Designing a minibinder against Synechocystis sll1783

An arginine stands at one end of the binding site on sll1783, an uncharacterized ABM domain protein from Synechocystis sp. Beyond it, a hydrophobic patch lies between a strand edge and a helix bearing acidic side chains.

The target sequence is: IVVAGNIKVKPDKKEEFIALSQTFIEPSRSEPGCISYSFYEDETEDNSFLFFEVWRNRAALDYHFQTPYFHEFVEKSPDLLAKPAEIKI

The starting minibinder has 79 residues: QELVEVMLLFFAEGASPRELERFLQELLSILEKNVTGPFYVGVNVIVKENGVNIMIKLKGVTEEVVEKVKEHIERFLER

Modelled complex:
């Protein structure tokens, strides 16, 4: 299962967003159901990022959604965004 | 009519409880009016000092329905 999202952050919140995102990359990659978990900055657009994730199956993805670090992202990230984000599954 | 799954994340600065209630009721109305089968909607609301952080999860809806929800979000943010 592929999960991808483009996220544009407020210019003054970029470093806070990067720091937040870095706290869950390694825990996510360590989940048995995680095939890959990547976080990229878009070189062509300021303050823009891509999450690109591959999960073994639905049960693996559902487990990820229940982790404390996923809930932390949901709690803390929206007010860092310059506009609403869409993450496609 | 491909069915999709998405998460939509946004911040509603200064949203009152009444405004949020109305937004959520209208969201459900949009989904009931435009979805022709079983679907899932989940909403997380995190109260912050100056507004609310919101995540909406949609499953079993078309891309057209997702666009209507995104338009509803944009209207809410322009209040």
């Amino acid at each position: 299962i592929v999960v991808a999202g483009n996220i544009k952050v407020k210019p003054d919140k970029k470093e806070e967003f990067i720091a937040l995102s870095q706290t869950f990359i390694e825990p996510s990659r360590s989940e048995p159901g995680c095939i890959s978990y990547s976080f990229y900055e878009d070189e062509t657009e300021d303050n823009s990022f891509l999450f690109f994730e591959v999960w073994r199956n639905r049960a693996a993805l559902d487990y990820h959604f229940q982790t404390p670090y996923f809930h932390e992202f949901v709690e803390k990230s929206p007010d860092l965004l310059a506009k609403p984000a869409e993450i496609k599954i | 009519q491909e069915l999709v799954e998405v998460m939509l994340l946004f911040f509603a600065e200064g949203a009152s409880p009444r405004e949020l209630e109305r937004f959520l009721q209208e969201l459900l109305s949009i989904l009931e009016k435009n979805v022709t089968g079983p679907f899932y909607v989940g909403v997380n609301v995190i109260v912050k000092e100056n507004g609310v952080n919101i995540m909406i999860k949609l499953k079993g809806v078309t891309e057209e329905v997702v666009e209507k929800v995104k338009e509803h979000i944009e209207r809410f943010l322009e209040r």

All structures and outcomes here are computed, and none is confirmed by experiment.

The binder's first strand pairs with the target's edge: binder Glu5, Met7 and Leu9 make backbone hydrogen bonds to target Ile89, Ile87 and Ala85, respectively. Its second and third strands face the target's helices, and its second helix covers target Pro84 and Glu86. Each candidate is made by editing the running best, initially the starting binder.

The first candidate carries Met7Ile, Lys59Arg and Leu77Ile, and is predicted to be neutral. Ile7 keeps target Phe65, Ile87 and Ile89 but does not reach Phe70, which binder Met55 picks up. Arg59 leaves a positive charge beside target Arg58, and Ile77 still rests on target Pro84. The starting design remains the running best.

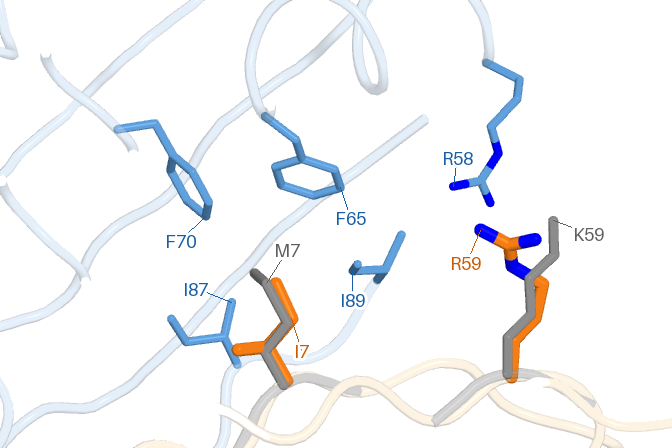
Met7Ile and Lys59Arg near target Arg58, Phe65, Phe70, Ile87 and Ile89, with old side chains gray, new ones orange and target residues blue. Each close-up shows one of several predicted models, with close polar atoms joined by dashes; the text counts only contacts that most of the models share.

Met7Ile and Lys59Arg, now with Asn44Lys, are predicted to diminish binding slightly. On the second strand, position 44 trades contact with target Val74 for a hydrogen bond to target His71. Ile7 and binder Leu9 both lose side-chain contact with target Ile87, so looser packing may be the cost.

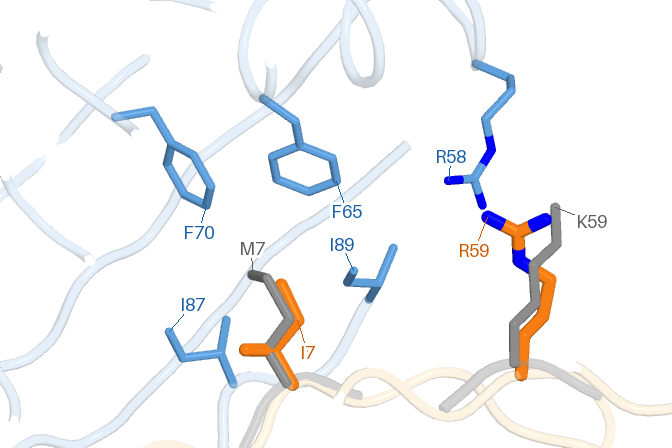
Met7Ile and Lys59Arg beside target Arg58, Phe65 and Ile87.

Leu9Gln, Asn53Ser, Ile54Leu and Lys57Tyr are predicted to impair binding greatly. Gln9 keeps the strand pairing but loses target Phe73 and Pro78, a hydrophobic surface that probably suits an amide poorly. On the third strand, Ser53 gives up asparagine's hydrogen bonds to target Glu75 and Asp79, while Leu54 and Tyr57 make little or no contact.

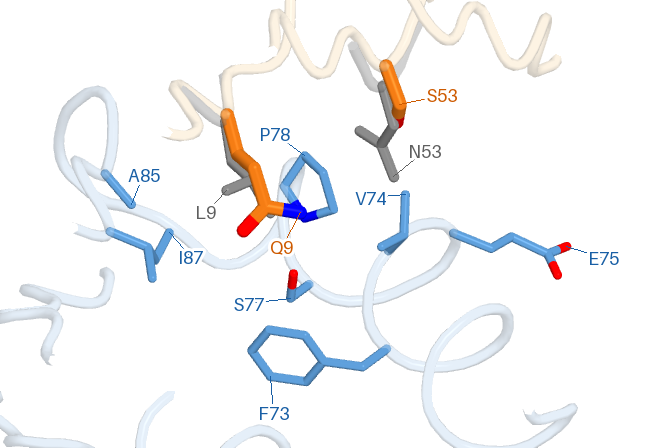
Leu9Gln and Asn53Ser with target Phe73, Glu75, Pro78 and Ile87.

A candidate with Val6Tyr and Asn53Tyr is predicted to bind far more weakly. In the running best, Val6 lies against target Glu86 and Lys88, and Asn53 bonds to the end of the target's acidic helix. Aromatic rings may be too bulky here, but the modelled complex is too uncertain to show their contacts.

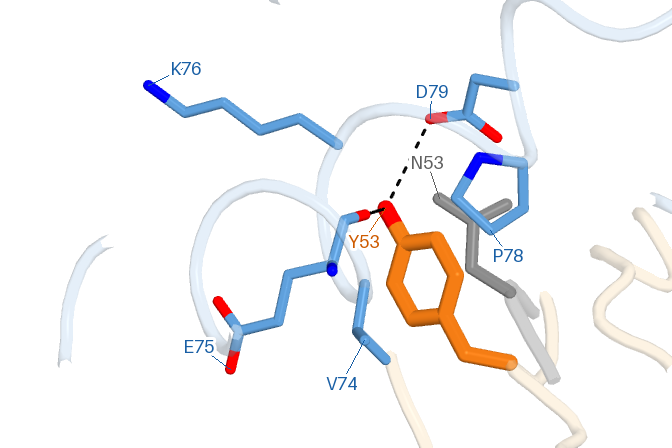
Asn53Tyr near target Glu75, Pro78 and Asp79.

Val6Trp, Leu8Arg and Phe11Asn are predicted to be strongly deleterious. The original residues, all on the first strand, together cover target Asp79, Glu86 and Lys88. The edited binder cannot be placed reliably, so contacts cannot say which edit matters.

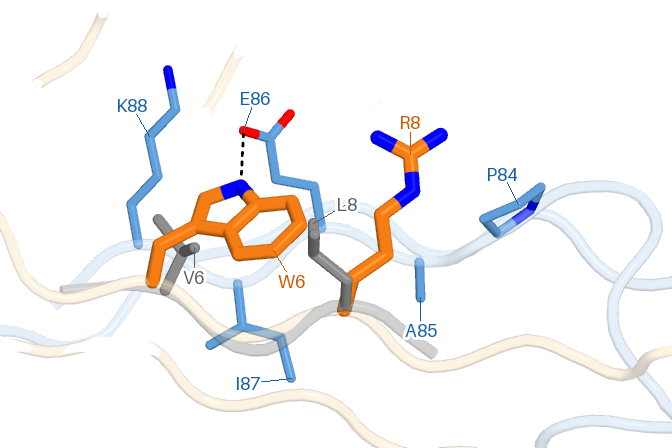
Val6Trp and Leu8Arg along target Pro84 to Lys88.

Met7Ile, Asn44Lys, Val47Pro and Leu77Ile are predicted to improve binding slightly, and this candidate becomes the running best. Lys44 leaves target Val74, bonds to His71 and this time also forms a salt bridge with target Glu75, which may help. Ile7 gives up target Phe70, Ile77 stays on target Pro84, and Pro47 makes no lasting contact. Only the proline is untried in earlier candidates, but the combination is also new, so no single edit earns the credit.

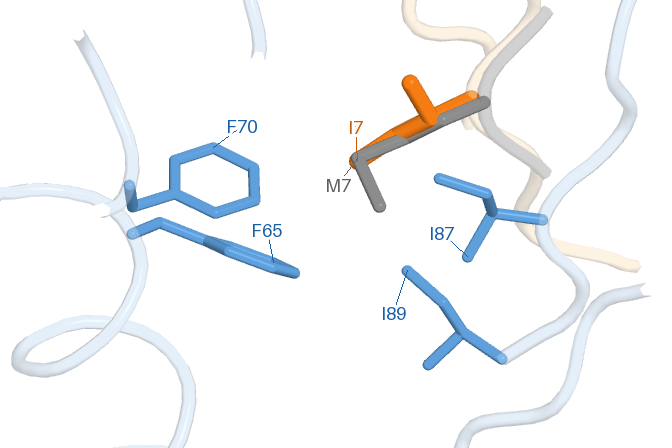
Met7Ile among target Phe65, Phe70, Ile87 and Ile89.

Lys57His with Glu74Asn is predicted to boost binding, and both edits are carried forward. Lys57 holds a positive charge near target Arg58, whereas the largely uncharged histidine lays its ring against target Phe65. Exchanging repulsion for packing is a plausible explanation, although the edit is not tested alone. On the second helix, Asn74 only grazes target Pro84, which the glutamate contacts more fully.

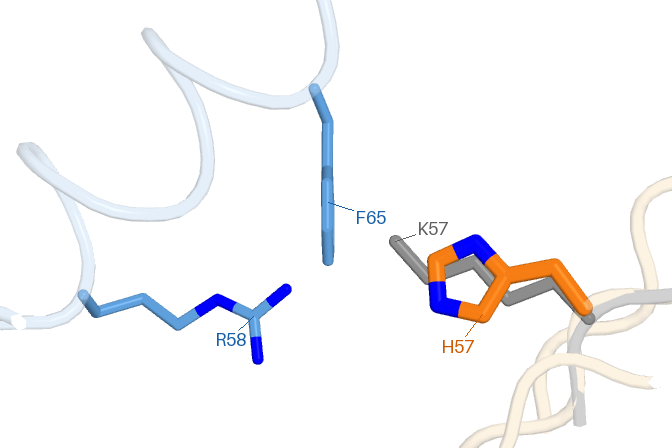
Lys57His with target Arg58 and Phe65.

Glu5Tyr, Leu9Met, Phe11Lys and His57Tyr are predicted to diminish binding sharply. Tyr5 replaces the salt bridge to target Arg58 with a hydrogen bond and packing, and Met9 shifts from target Pro78 toward Phe73. Lys11 gains a salt bridge to target Asp79, and Tyr57 stays on target Phe65. The new contacts apparently fail to offset the losses, which include the backbone bond from target Asp79 to binder Asn53.

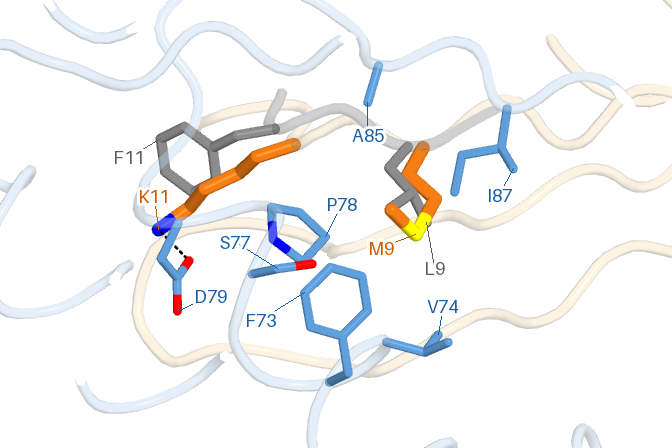
Leu9Met and Phe11Lys near target Phe73, Val74, Pro78 and Asp79.

Pro17Glu, Leu24Lys and Lys59Arg are predicted to be slightly beneficial, giving a new running best. Positions 17 and 24 lie on the first helix and do not engage the target, while Arg59, like the lysine, sits near target Arg58. The contacts do not explain this gain.

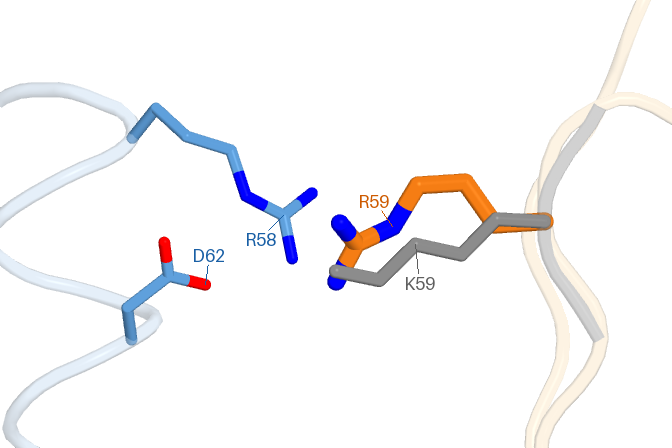
Lys59Arg beside target Arg58 and Asp62.

With Asn53Leu, Arg59Thr, Val66Ser and Ile77Tyr, the binder is predicted to bind much more weakly. Leu53 touches target Glu75 and Pro78, but its side chain cannot hydrogen bond, and binder Lys44 loses its salt bridge. These polar losses may outweigh both the removal of a like charge at 59 and the new bonds from Tyr77 to the backbone of target Leu81 and Ala82. Position 66 stays peripheral.

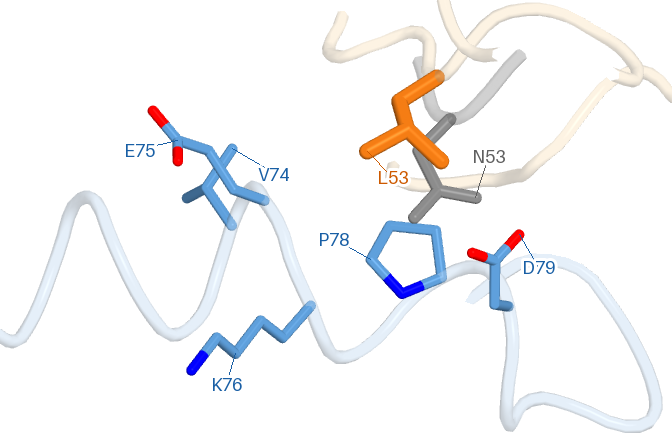
Asn53Leu with target Glu75, Pro78 and Asp79.

Ile7Met, Ser16Thr, Lys44Asn and Arg59Lys are predicted to leave binding about the same, so the running best stands. Met7 regains target Phe70 but loses packing on Ile87 and Ile89. Thr16 sits in a loop off the interface, and position 59 stays positive. Asn44 drops the links to target His71 and Glu75, which suggests that they are dispensable.

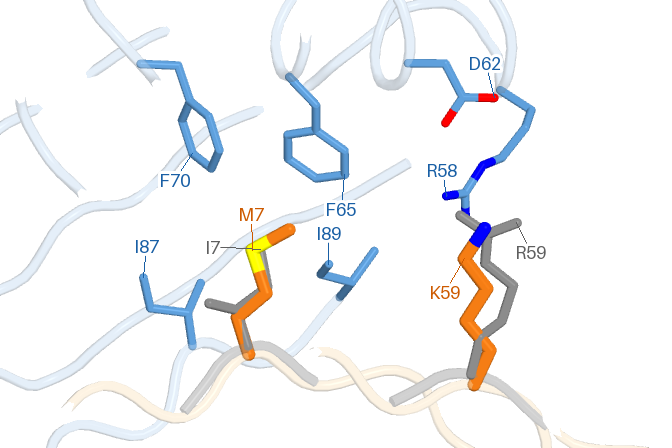
Ile7Met and Arg59Lys near target Arg58, Phe65, Phe70 and Ile89.

The pair Lys44Val and Asn53Ser is predicted to be neutral and is not kept. Val44 loses touch with the target, while neighboring binder Ile46 settles against target His71 and Val74. Ser53 loses target Asp79 but keeps a hydrogen bond to the backbone of target Glu75, which it lacks in the earlier serine candidate. A small polar residue may suffice when that bond survives.

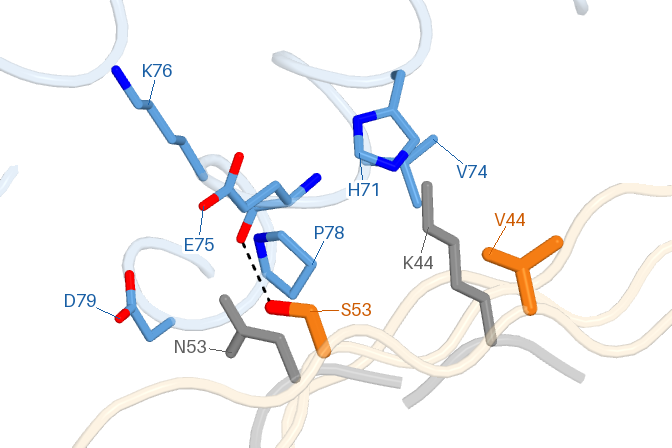
Asn53Ser and Lys44Val with target His71, Val74, Glu75 and Asp79.

Glu5Val, His57Ile and Lys70Ser are predicted to impair binding severely. Val5 keeps the strand pairing but loses the salt bridge to target Arg58, Ser70 loses the one to target Glu86, and Ile57 scarcely reaches target Phe65. Lost charge pairing and ring packing could both contribute, despite a new salt bridge from binder Arg59 to target Asp62.

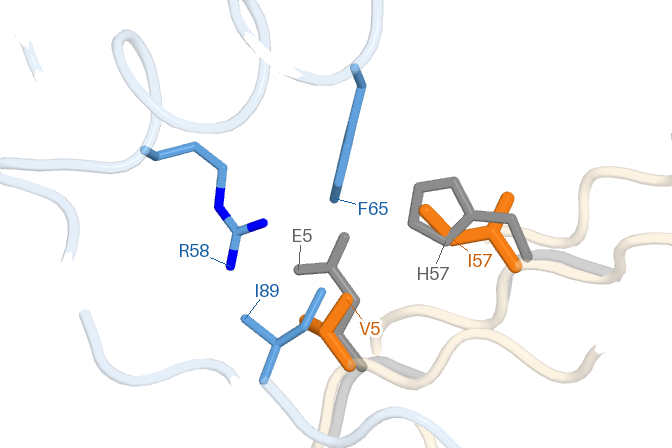
Glu5Val and His57Ile beside target Arg58, Phe65 and Ile89.

The combination of Ile7Leu, Asn53Tyr, Arg59Gln and Ile77Val is predicted to be highly deleterious. Leu7 holds target Phe65 but no longer packs against Ile87 or Ile89, and the shorter Val77 falls away from target Pro84. Tyr53 lies on the acidic helix without asparagine's hydrogen bonds. Removing the charge at 59 seems too little to compensate.

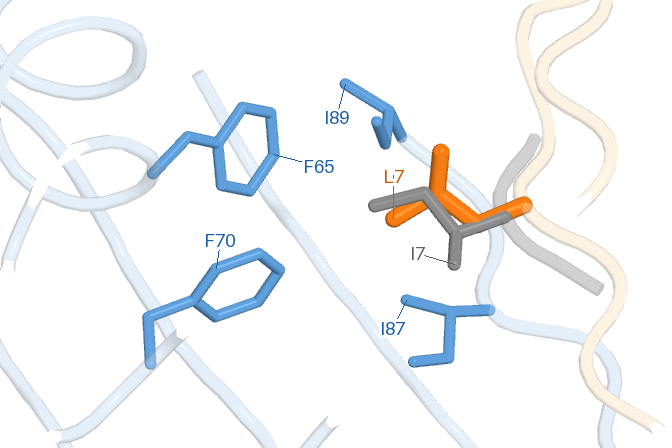
Ile7Leu among target Phe65, Phe70, Ile87 and Ile89.

Leu9Met, Asn53Thr and His57Asp are predicted to diminish binding. Met9 gains target Phe73 and Ile87 but again leaves Pro78. Thr53, though small and polar, makes none of asparagine's hydrogen bonds. Asp57 loses target Phe65 without pairing with Arg58, a reminder that a nearby opposite charge does not guarantee a salt bridge.

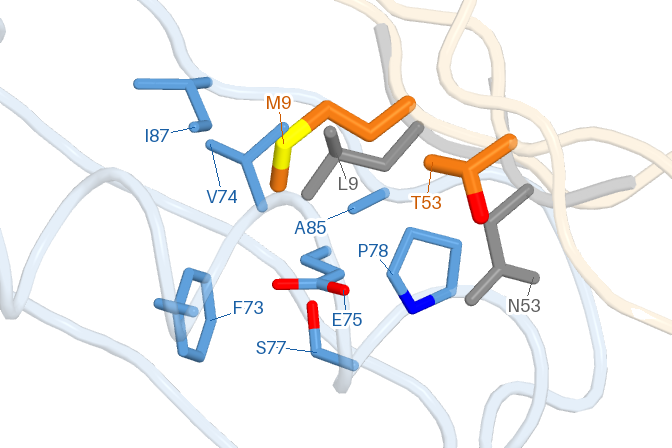
Leu9Met and Asn53Thr near target Phe73, Glu75, Pro78 and Ile87.

For Ile7Met, Arg59Ala and Asn74Asp, predicted binding is essentially unchanged, and the running best stays. Met7 again favors target Phe70 over the strand isoleucines, and Asp74 remains at the fringe of target Pro84. Ala59 removes the like charge beside target Arg58, so that repulsion is probably minor.

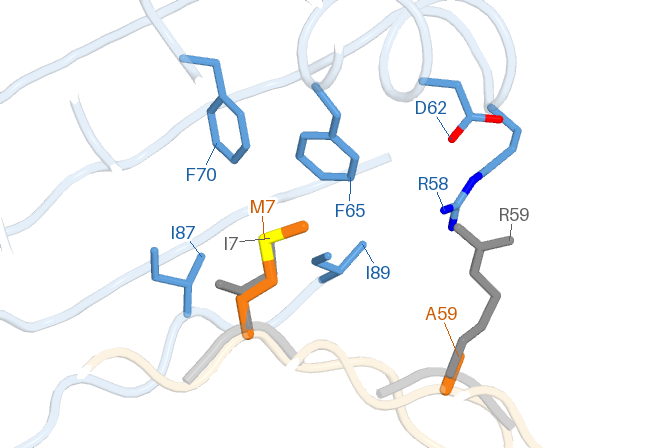
Ile7Met and Arg59Ala with target Arg58, Asp62, Phe65 and Phe70.

A candidate bearing Glu5Met, Asn53Tyr, Met55Phe and Ile73Met is predicted to bind far more weakly. It removes the charged partner of target Arg58 and the amide that bonds to target Glu75 and Asp79, and alters the residues covering target Val74 and Pro84. No dependable binding arrangement emerges, so the new contacts are unknown.

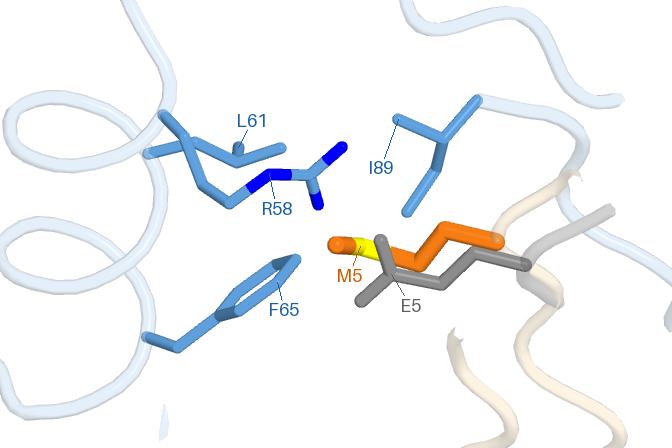
Glu5Met near target Arg58, Leu61, Phe65 and Ile89.

The overall best design carries Met7Ile, Pro17Glu, Leu24Lys, Asn44Lys, Val47Pro, Lys57His, Lys59Arg, Glu74Asn and Leu77Ile. It is predicted to bind far more tightly than the start, with a confidently modelled interface.

Its sequence is: QELVEVILLFFAEGASERELERFKQELLSILEKNVTGPFYVGVKVIPKENGVNIMIHLRGVTEEVVEKVKEHINRFIER

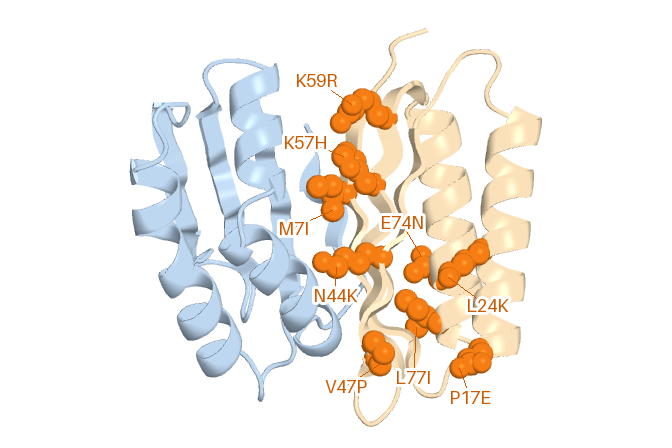
The whole final complex, with the target pale blue, the binder pale orange and side chains that differ from the start as orange spheres.

The predictions favor a binder that pairs with the target's strand edge through positions 5, 7 and 9 and covers the adjoining hydrophobic patch. Because edits come in groups, the preference at each position is an inference. Glutamate suits position 5, opposite target Arg58. Isoleucine or methionine suits 7, over target Phe65, and leucine suits 9, against target Val74 and Pro78. Position 53 favors asparagine, or a serine that still bonds to the target's backbone, and 57 favors histidine against target Phe65. Around these, the favored designs keep binder Val6, Phe11 and Met55 for packing, Lys70 opposite target Glu86, and leucine or isoleucine at 77 on target Pro84. Binder positions 44 and 59 appear tolerant.

The predictions disfavor candidates that put tyrosine or leucine at 53, place aromatic rings at 6, replace binder Leu9 or Phe11, or give up the salt bridge to target Arg58, even when they gain contacts elsewhere.